# Mutating a minibinder against a ferric uptake regulator family protein

The target, a ferric uptake regulator family protein from Eubacteriales: MNNGKQYNTKQREMIFRCISSQGGEYVTIKQIAEYLEGRNLKVGLTTIYRTIDKLIAEGKIASVSIDGIKGKCYRFIANSHDKESFPLKCEECGRLVQIKCPELGHLYDHLREEHKVQVDSEKIMFYGICDKCK

The starting design, a 92-residue minibinder: NEEDVKLDKESAEEMVEDFEYQLEEIEELAARHGVSEAFKEEIKELRKSIKELAEMRKKVTDDESIEQFAVKAEQIEDALRRLARKVKRAAQ

Predicted structure:
């Protein structure tokens, strides 16, 4: 009996490419489905969600809930250095901006050492005004 | 088995919400074109199946329950696709 995960190697690559080609912007399930359809790859919703969950577990993409957007969104995680980056959703233009900030790593260390908490850095989302709208 | 990641409960919830939304669009299309009565029972049965799937998401904790959820979800997805085609054809 074929395992659906094994069947979807090409589908996994295309789903990952859809997310990774957005320059750090978040994508929705609908956008992923449309991207695949535009490339003549009709992939069922179940397969998309299962593939995404595997990619999240592998640390290649992240999911967040974004205020004002129904459902979860997904973004590419470049590498292990992503702990020094955070997304900001601009409340004026709606764009998601990925900001690299080494001070965030120091904050996580401080929180762990002084307050005995571990922040899930992959679920952090800032809301504010981007440089183009300021 | 770290490589075989379980279906996330949030993802399962979103799948249910996506199916509910798709059914609502089909209902609206049927109503707009005056064909709701022709599909009333199929819509009712599909809504019931989606609610059953929603209850299953509370149990998505191991490989067996994940597979059972996925099989049911694929059946619902196929039924939604078939119903959408029937309604669109009837609306022409």
């Amino acid at each position: 009996m074929n395992n659906g995960k094994q069947y979807n190697t090409k589908q996994r690559e295309m789903i990952f490419r859809c997310i990774s080609s957005q320059g750090g912007e978040y994508v929705t399930i609908k956008q992923i489905a449309e991207y695949l359809e535009g490339r003549n790859l009709k992939v069922g919703l179940t397969t998309i969600y299962r593939t995404i969950d595997k990619l999240i577990a592998e640390g290649k993409i992240a999911s967040v809930s974004i205020d004002g957007i129904k459902g979860k969104c997904y973004r590419f995680i470049a590498n292990s250095h992503d702990k020094e980056s955070f997304p900001l959703k601009c409340e004026e233009c709606g764009r998601l901006v990925q900001i690299k900030c080494p001070e965030l790593g120091h904050l996580y260390d401080h929180l762990r050492e002084e307050h005995k908490v571990q922040v899930d850095s992959e679920k952090i989302m800032f809301y504010g005004i981007c440089d183009k709208c300021k | 088995n770290e490589e075989d990641v379980k279906l996330d409960k949030e993802s399962a919830e979103e799948m249910v919400e996506d199916f509910e939304y798709q059914l609502e669009e089909i209902e609206e299309l049927a109503a707009r074109h005056g064909v709701s009565e022709a599909f009333k029972e199929e819509i009712k049965e599909l809504r019931k199946s989606i609610k059953e799937l929603a209850e299953m998401r509370k149990k998505v904790t191991d490989d067996e329950s994940i597979e059972q959820f996925a099989v049911k979800a694929e059946q619902i997805e196929d039924a939604l696709r078939r119903l959408a085609r029937k309604v669109k054809r009837a609306a022409q």

The site centers on a helical stretch of the target bearing Leu45, Thr46, Tyr49, Arg50 and Asp53, with Lys70, Gly71 and Lys72 in a nearby loop. The binder meets it with its opening loop and helices 1 and 3. All structures and binding effects here are computed, not measured.

Each variant mutates the current lead, initially the starting design.

## Asp4Trp + Ala70Asn

Problem: Loop residue Asp4 has no steady target contact, while Ala70 in helix 3 rests against target Arg50. What do larger side chains do?

Solution: Predicted affinity decreases, and the model finds no reliable binding arrangement. Asparagine may crowd Arg50, but either mutation could be responsible.

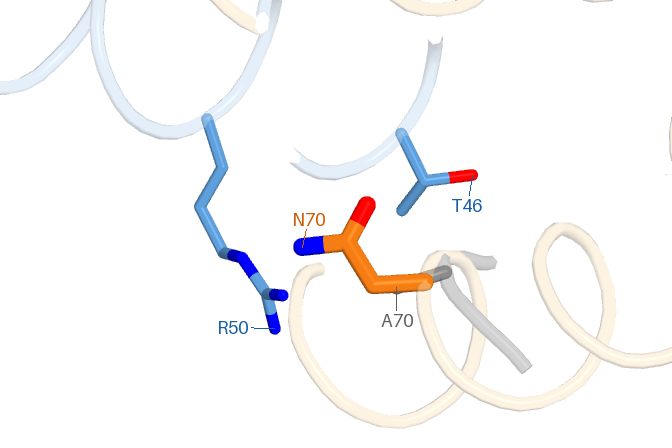
Ala70Asn near target Thr46 and Arg50, with the old side chain gray, the new one orange and target residues blue. Here and below, any dashes link polar atoms that lie close in one sampled model; only those that persist from model to model count as bonds in the text.

## Glu3Asp + Glu14Met + Ala73Asp

Problem: Glu3 and Ala73 graze target Lys54 and Thr46, respectively. Glu14 in helix 1 hydrogen-bonds to target Tyr49 and the Lys72 backbone. How does this trio fare?

Solution: It is predicted to be damaging, with placement left uncertain. Methionine cannot reproduce the carboxylate's hydrogen bonds, one possible cause among the three mutations.

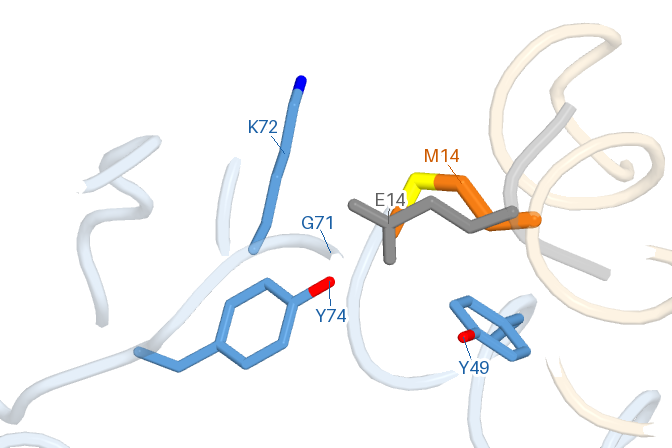
Glu14Met beside target Tyr49, Gly71 and Lys72.

## Leu7Ile + Ala70Gln + Ala73Ser

Problem: Leu7 brushes target Arg50 and Asp53, Ala70 meets Arg50, and Ala73 skims Thr46. What follows from reshaping the leucine and making both alanines polar?

Solution: Predicted affinity falls, and no dependable pose emerges. Position 70 may have little room, though neither enlargement there is tested alone.

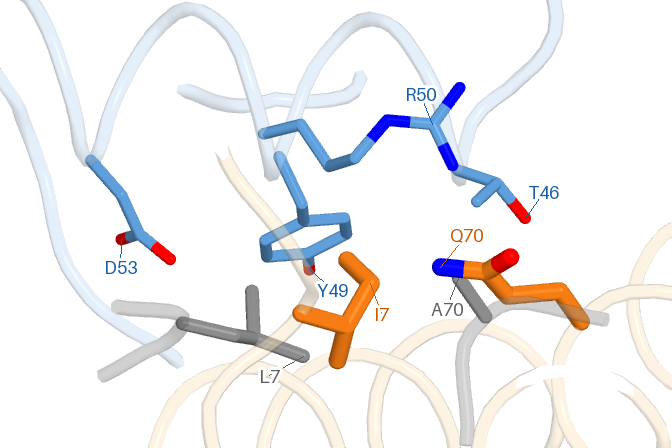
Leu7Ile and Ala70Gln near target Arg50 and Asp53.

## Asp4Tyr + Met15His

Problem: Asp4 lacks a steady partner, while Met15 in helix 1 lies against target Thr46 and Tyr49. How do rings suit these positions?

Solution: The pair is predicted to be damaging and cannot be placed with confidence. Polar histidine may be a poor substitute for methionine's flexible, nonpolar surface.

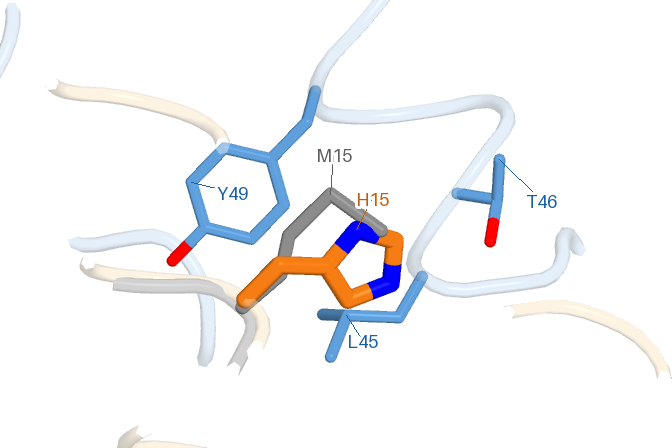
Met15His near target Thr46 and Tyr49, overlaid on the earlier pose.

## Leu7Met + Asp8Glu

Problem: Leu7 makes only glancing contact. Its loop neighbor Asp8 forms a salt bridge with target Lys72 and a backbone hydrogen bond to the like-charged Asp53. What does longer reach do?

Solution: Predicted affinity is about unchanged, and the lead stays. The binder adopts a different pose, with Met7 against target Gly44 and Glu8 hydrogen-bonding to Thr46 and the Leu45 and Thr46 backbone. These contacts may offset those left behind.

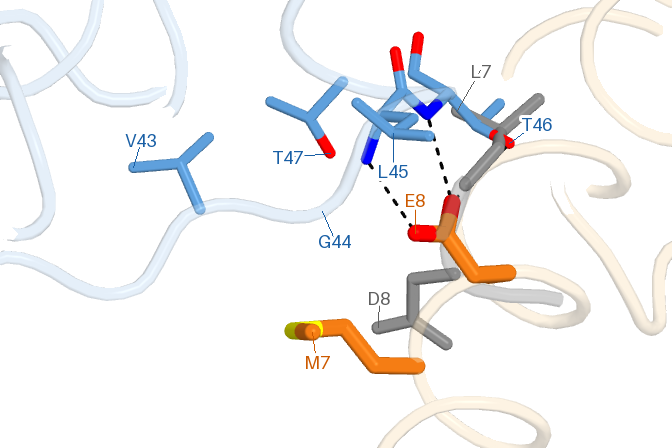
Leu7Met and Asp8Glu near target Gly44, Leu45 and Thr46, with the old binder overlaid on the new pose.

## Ser11Tyr + Gln22Trp

Problem: In helix 1, Ser11 sits against target Tyr49 and hydrogen-bonds to Asp53, while Gln22 grazes Leu45. What happens when both become aromatic?

Solution: Predicted affinity drops, leaving no trustworthy pose. Tyrosine may be too large for serine's niche, although tryptophan could contribute.

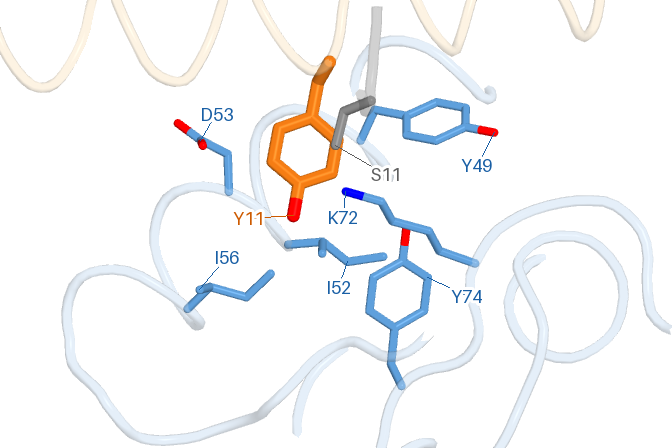
Ser11Tyr among target Tyr49, Asp53 and Lys72.

## Asp18Leu

Problem: Asp18 in helix 1 touches target Leu45 and hydrogen-bonds to Tyr49. How does a hydrophobic replacement compare?

Solution: It is predicted to be tolerated, without displacing the lead. Leu18 rests against Tyr49, so nonpolar contact may compensate for the missing hydrogen bond.

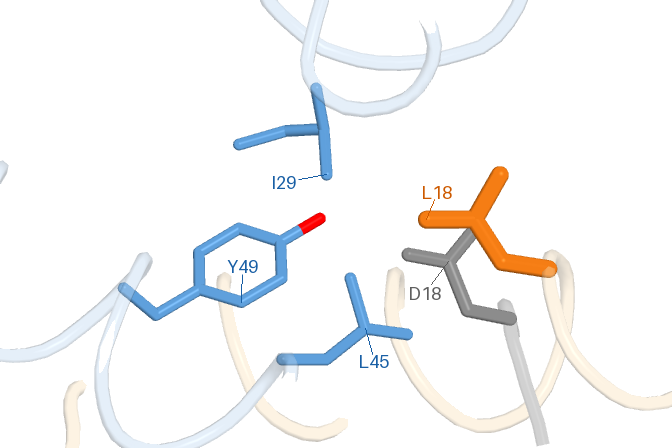
Asp18Leu near target Ile29, Leu45 and Tyr49.

## Ser11Trp + Glu74Thr + Glu77Thr

Problem: Ser11 hydrogen-bonds to target Asp53. In helix 3, Glu74 touches target Thr46 and Glu77 hydrogen-bonds to the Leu45 backbone. What if the serine grows and the glutamates shrink?

Solution: The combination is predicted to be damaging, with no convincing placement. Crowding at 11 and lost reach from helix 3 are both plausible.

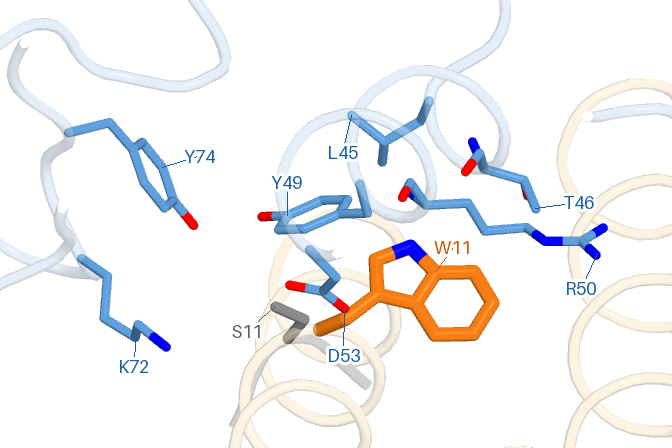
Ser11Trp near target Tyr49 and Asp53, overlaid on the earlier pose.

## Leu7Met

Problem: Leu7 lightly touches target Arg50 and Asp53. What does methionine do alone?

Solution: Predicted affinity decreases, and the pose becomes uncertain. Leucine's sparse contacts do not explain this, but Asp8Glu may have compensated earlier.

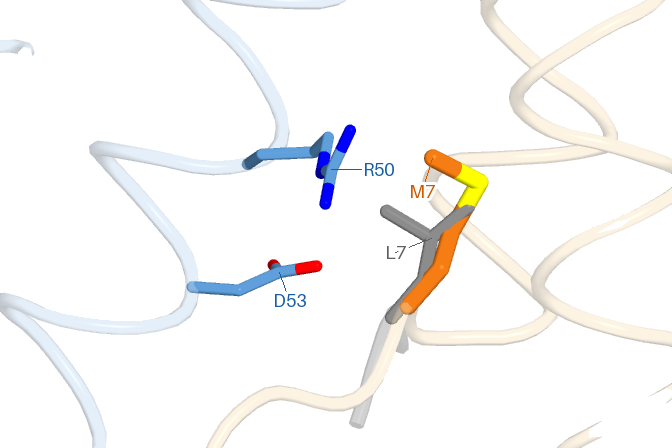
Leu7Met beside target Arg50 and Asp53.

## Ser11Asn

Problem: Ser11 lies against target Tyr49 and bonds to Asp53. How does another polar residue compare?

Solution: Asparagine is predicted to be damaging and yields no reliable pose. This isolated mutation suggests that serine's small size and hydroxyl geometry matter beyond polarity alone.

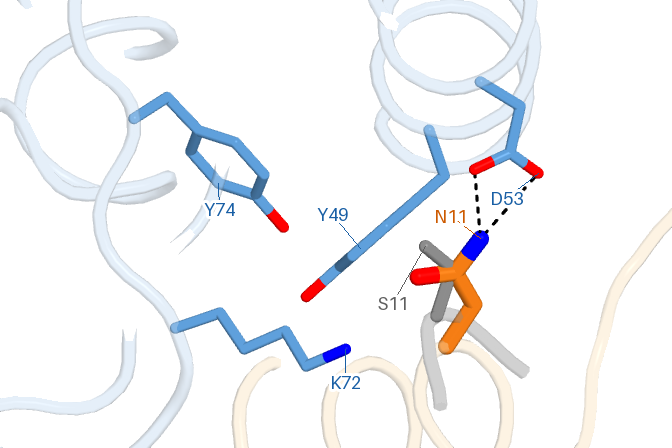
Ser11Asn near target Tyr49 and Asp53.

## Ala12Gln + Met15Leu

Problem: Ala12 has no steady target contact, and Met15 touches target Thr46 and Tyr49. What do glutamine and leucine bring?

Solution: Predicted affinity increases, making this the current lead. Leu15 keeps both contacts and adds target Leu45, while binder Leu7 settles against Tyr49. Gln12 finds no steady partner, so better hydrophobic fit at 15 is the likelier, though unisolated, explanation.

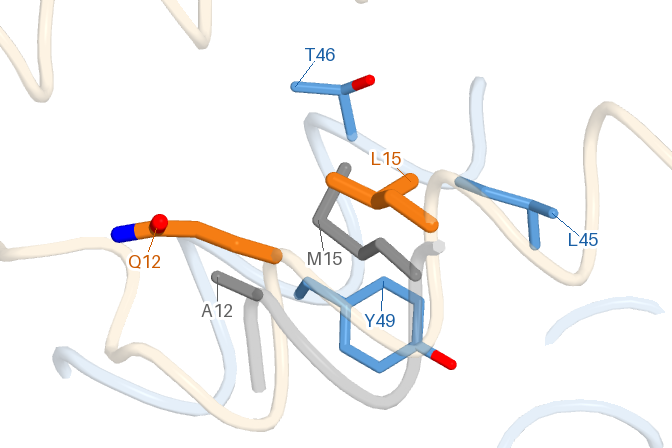
Ala12Gln and Met15Leu, with target Leu45, Thr46 and Tyr49.

## Val5Glu + Glu10Asp + Ser11Val

Problem: Val5 contacts target Lys54, Glu10 forms a salt bridge with Lys72, and Ser11 bonds to Asp53. What comes of changing all three?

Solution: Predicted affinity decreases sharply, with no credible pose. Valine lacks serine's hydroxyl and aspartate may fall short of Lys72, but the effects cannot be separated.

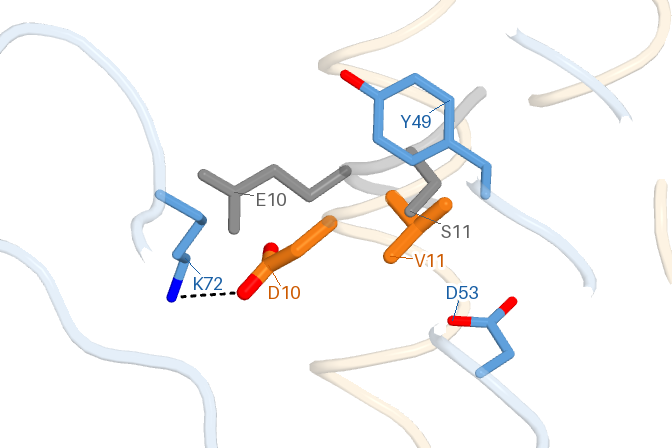
Glu10Asp and Ser11Val near target Tyr49, Asp53 and Lys72.

## Glu74Asp + Arg81Asn

Problem: Glu74 leans on target Thr46, while Arg81, further along helix 3, has no steady contact. How do shorter side chains fare?

Solution: The pair is predicted to be advantageous and becomes the lead. Asp74 adds a hydrogen bond to Thr46, perhaps because its carboxylate is better positioned. Asn81 makes no steady contact, though removing a positive charge near this basic site could also help.

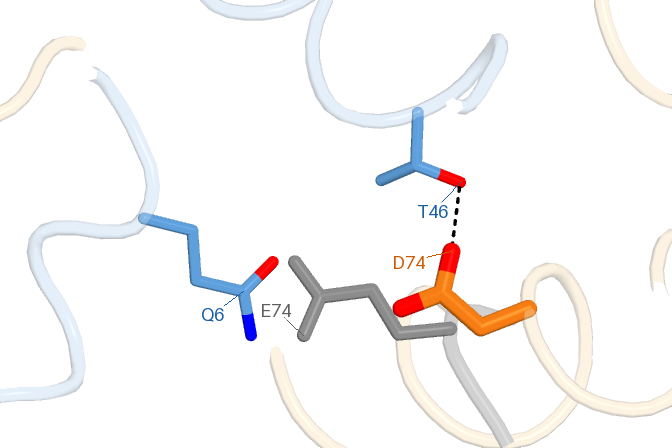
Glu74Asp with target Gln6 and Thr46.

## Asp18Gln

Problem: Asp18 hydrogen-bonds to target Tyr49. What does a longer, neutral amide do?

Solution: Predicted affinity rises, and Gln18 is carried forward. It only skims target Tyr49, Lys70 and Gly71, so the contacts do not explain the gain. As with leucine, the aspartate's hydrogen bond appears dispensable.

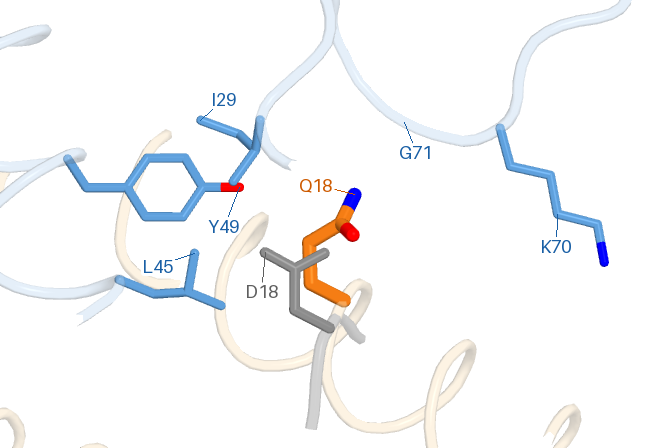
Asp18Gln near target Tyr49, Lys70 and Gly71.

## Gln18Ile + Asp74Gly + Glu77Asp

Problem: Gln18 makes light contact, Asp74 bonds to target Thr46, and Glu77 bonds to the Leu45 backbone. What happens with isoleucine at 18 and a trimmed helix 3?

Solution: This is predicted to be severely damaging, and placement is unreliable. Glycine removes a hydrogen-bonding side chain and may loosen the helix, while Asp77 may lack reach. Isoleucine's share is unknown.

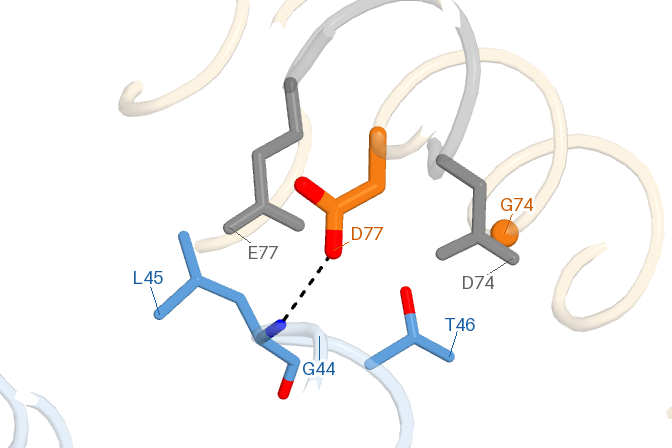
Asp74Gly and Glu77Asp near target Gly44, Leu45 and Thr46.

## Tyr21Phe

Problem: Tyr21 in helix 1 lies against target Lys70. Does its hydroxyl matter?

Solution: Predicted affinity holds about level, and the lead keeps tyrosine. Phe21 retains the Lys70 contact, suggesting that the ring does the work.

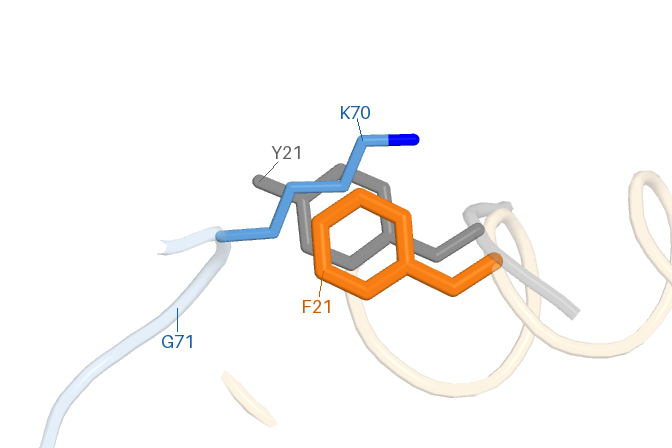
Tyr21Phe beside target Lys70 and Gly71.

## Asp8Thr + Glu14Asp + Phe19Leu

Problem: Asp8 sits against the like-charged target Asp53, Glu14 touches Tyr49 and bonds to the Lys72 backbone, and Phe19 grazes Leu45. How do smaller residues compare?

Solution: Together they are predicted to be advantageous and form the new lead. Thr8 keeps its backbone bond to Asp53 and adds a side-chain bond, probably easing repulsion too. Asp14 bonds to both Tyr49 and the Lys72 backbone, and Leu19 nestles against Leu45. Binder Glu25 also gains a salt bridge with target Lys30. No single mutation can claim the credit.

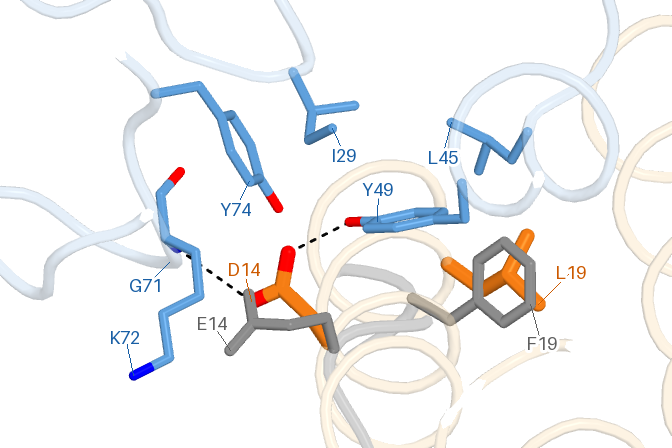
Glu14Asp and Phe19Leu near target Leu45, Tyr49 and Lys72.

## Asn1Gly + Tyr21Phe + Glu25Asp

Problem: Asn1 has no steady contact, Tyr21 meets target Lys70, and Glu25 pairs with Lys30. What does trimming each do?

Solution: The set is predicted to be tolerated, leaving the lead unchanged. Asp25 loses the salt bridge, while Phe21 adds contact with target Gly71. Binder Asp14 trades its hydrogen bonds for a salt bridge with target Lys72, so gains and losses may cancel.

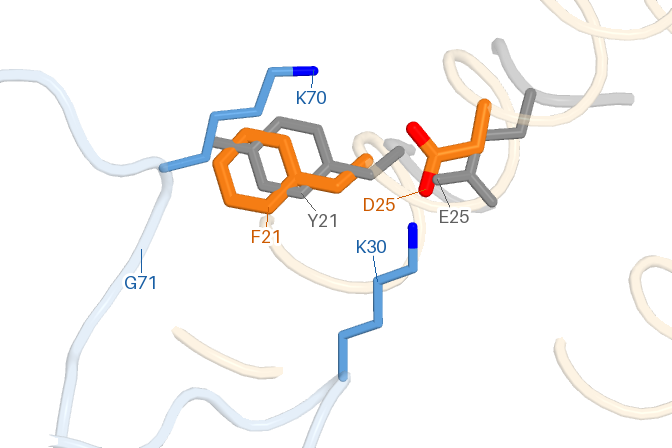
Tyr21Phe and Glu25Asp near target Lys30, Lys70 and Gly71.

## Asp4Phe + Asp14Leu

Problem: Asp4 has no steady partner, while Asp14 bonds to target Tyr49 and the Lys72 backbone. How do hydrophobic replacements fare?

Solution: Predicted affinity decreases. Phe4 finds no steady contact, and Leu14 touches both target residues without hydrogen-bonding. Binder Val5, Glu10 and Leu19 also lose some packing. As with methionine, position 14 may miss its carboxylate, though neither mutation is isolated.

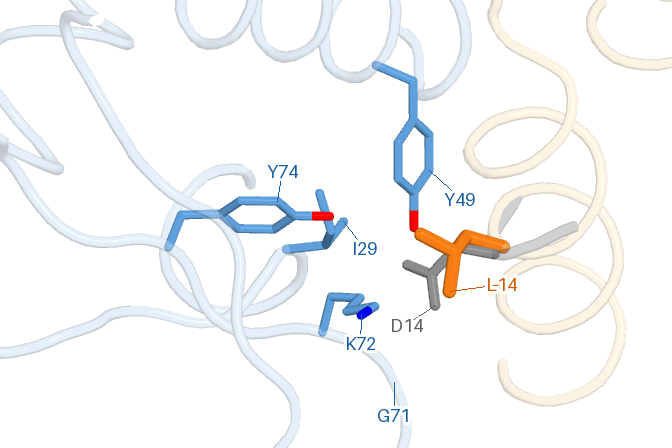
Asp14Leu beside target Tyr49 and Lys72.

## The final design

The best design carries Asp8Thr + Ala12Gln + Glu14Asp + Met15Leu + Asp18Gln + Phe19Leu + Glu74Asp + Arg81Asn. Its predicted affinity is far higher than at the start, and its interface is modelled with confidence.

Its sequence: NEEDVKLTKESQEDLVEQLEYQLEEIEELAARHGVSEAFKEEIKELRKSIKELAEMRKKVTDDESIEQFAVKADQIEDALNRLARKVKRAAQ

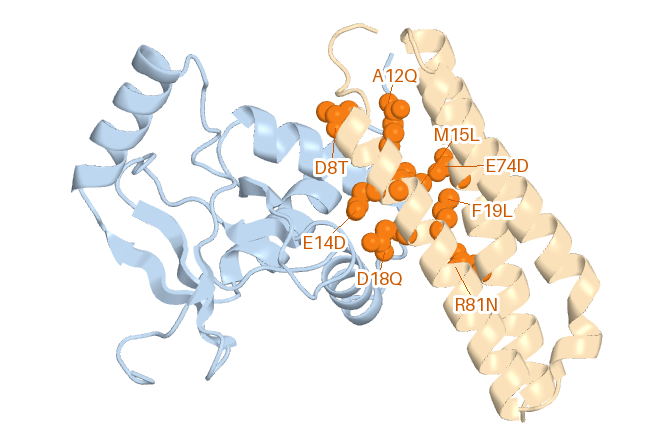
The final complex, with the target pale blue, the binder pale orange and mutated side chains as orange spheres.

## What this target wants

The predictions favor a compact hydrophobic center, with binder Leu15 against target Leu45, Thr46 and Tyr49, flanked by Leu7 and Leu19. Around it, they favor well-placed polar groups: small hydroxyl residues at 8 and 11 for target Asp53, Asp14 for Tyr49 and the Lys72 backbone, Asp74 for Thr46, and Glu77 for the Leu45 backbone.

At the rim, binder Glu10, Glu25 and Glu67 pair with target Lys72, Lys30 and Arg50, respectively. Glutamine is favored at 18, where it finally contacts target Ile29, and either tyrosine or phenylalanine serves at 21.

The predictions argue against replacing Ser11 or introducing Leu7Met alone. More tentatively, because these mutations come in groups, they disfavor nonpolar residues at 14, histidine at 15, larger side chains at 70, and shortening Glu77.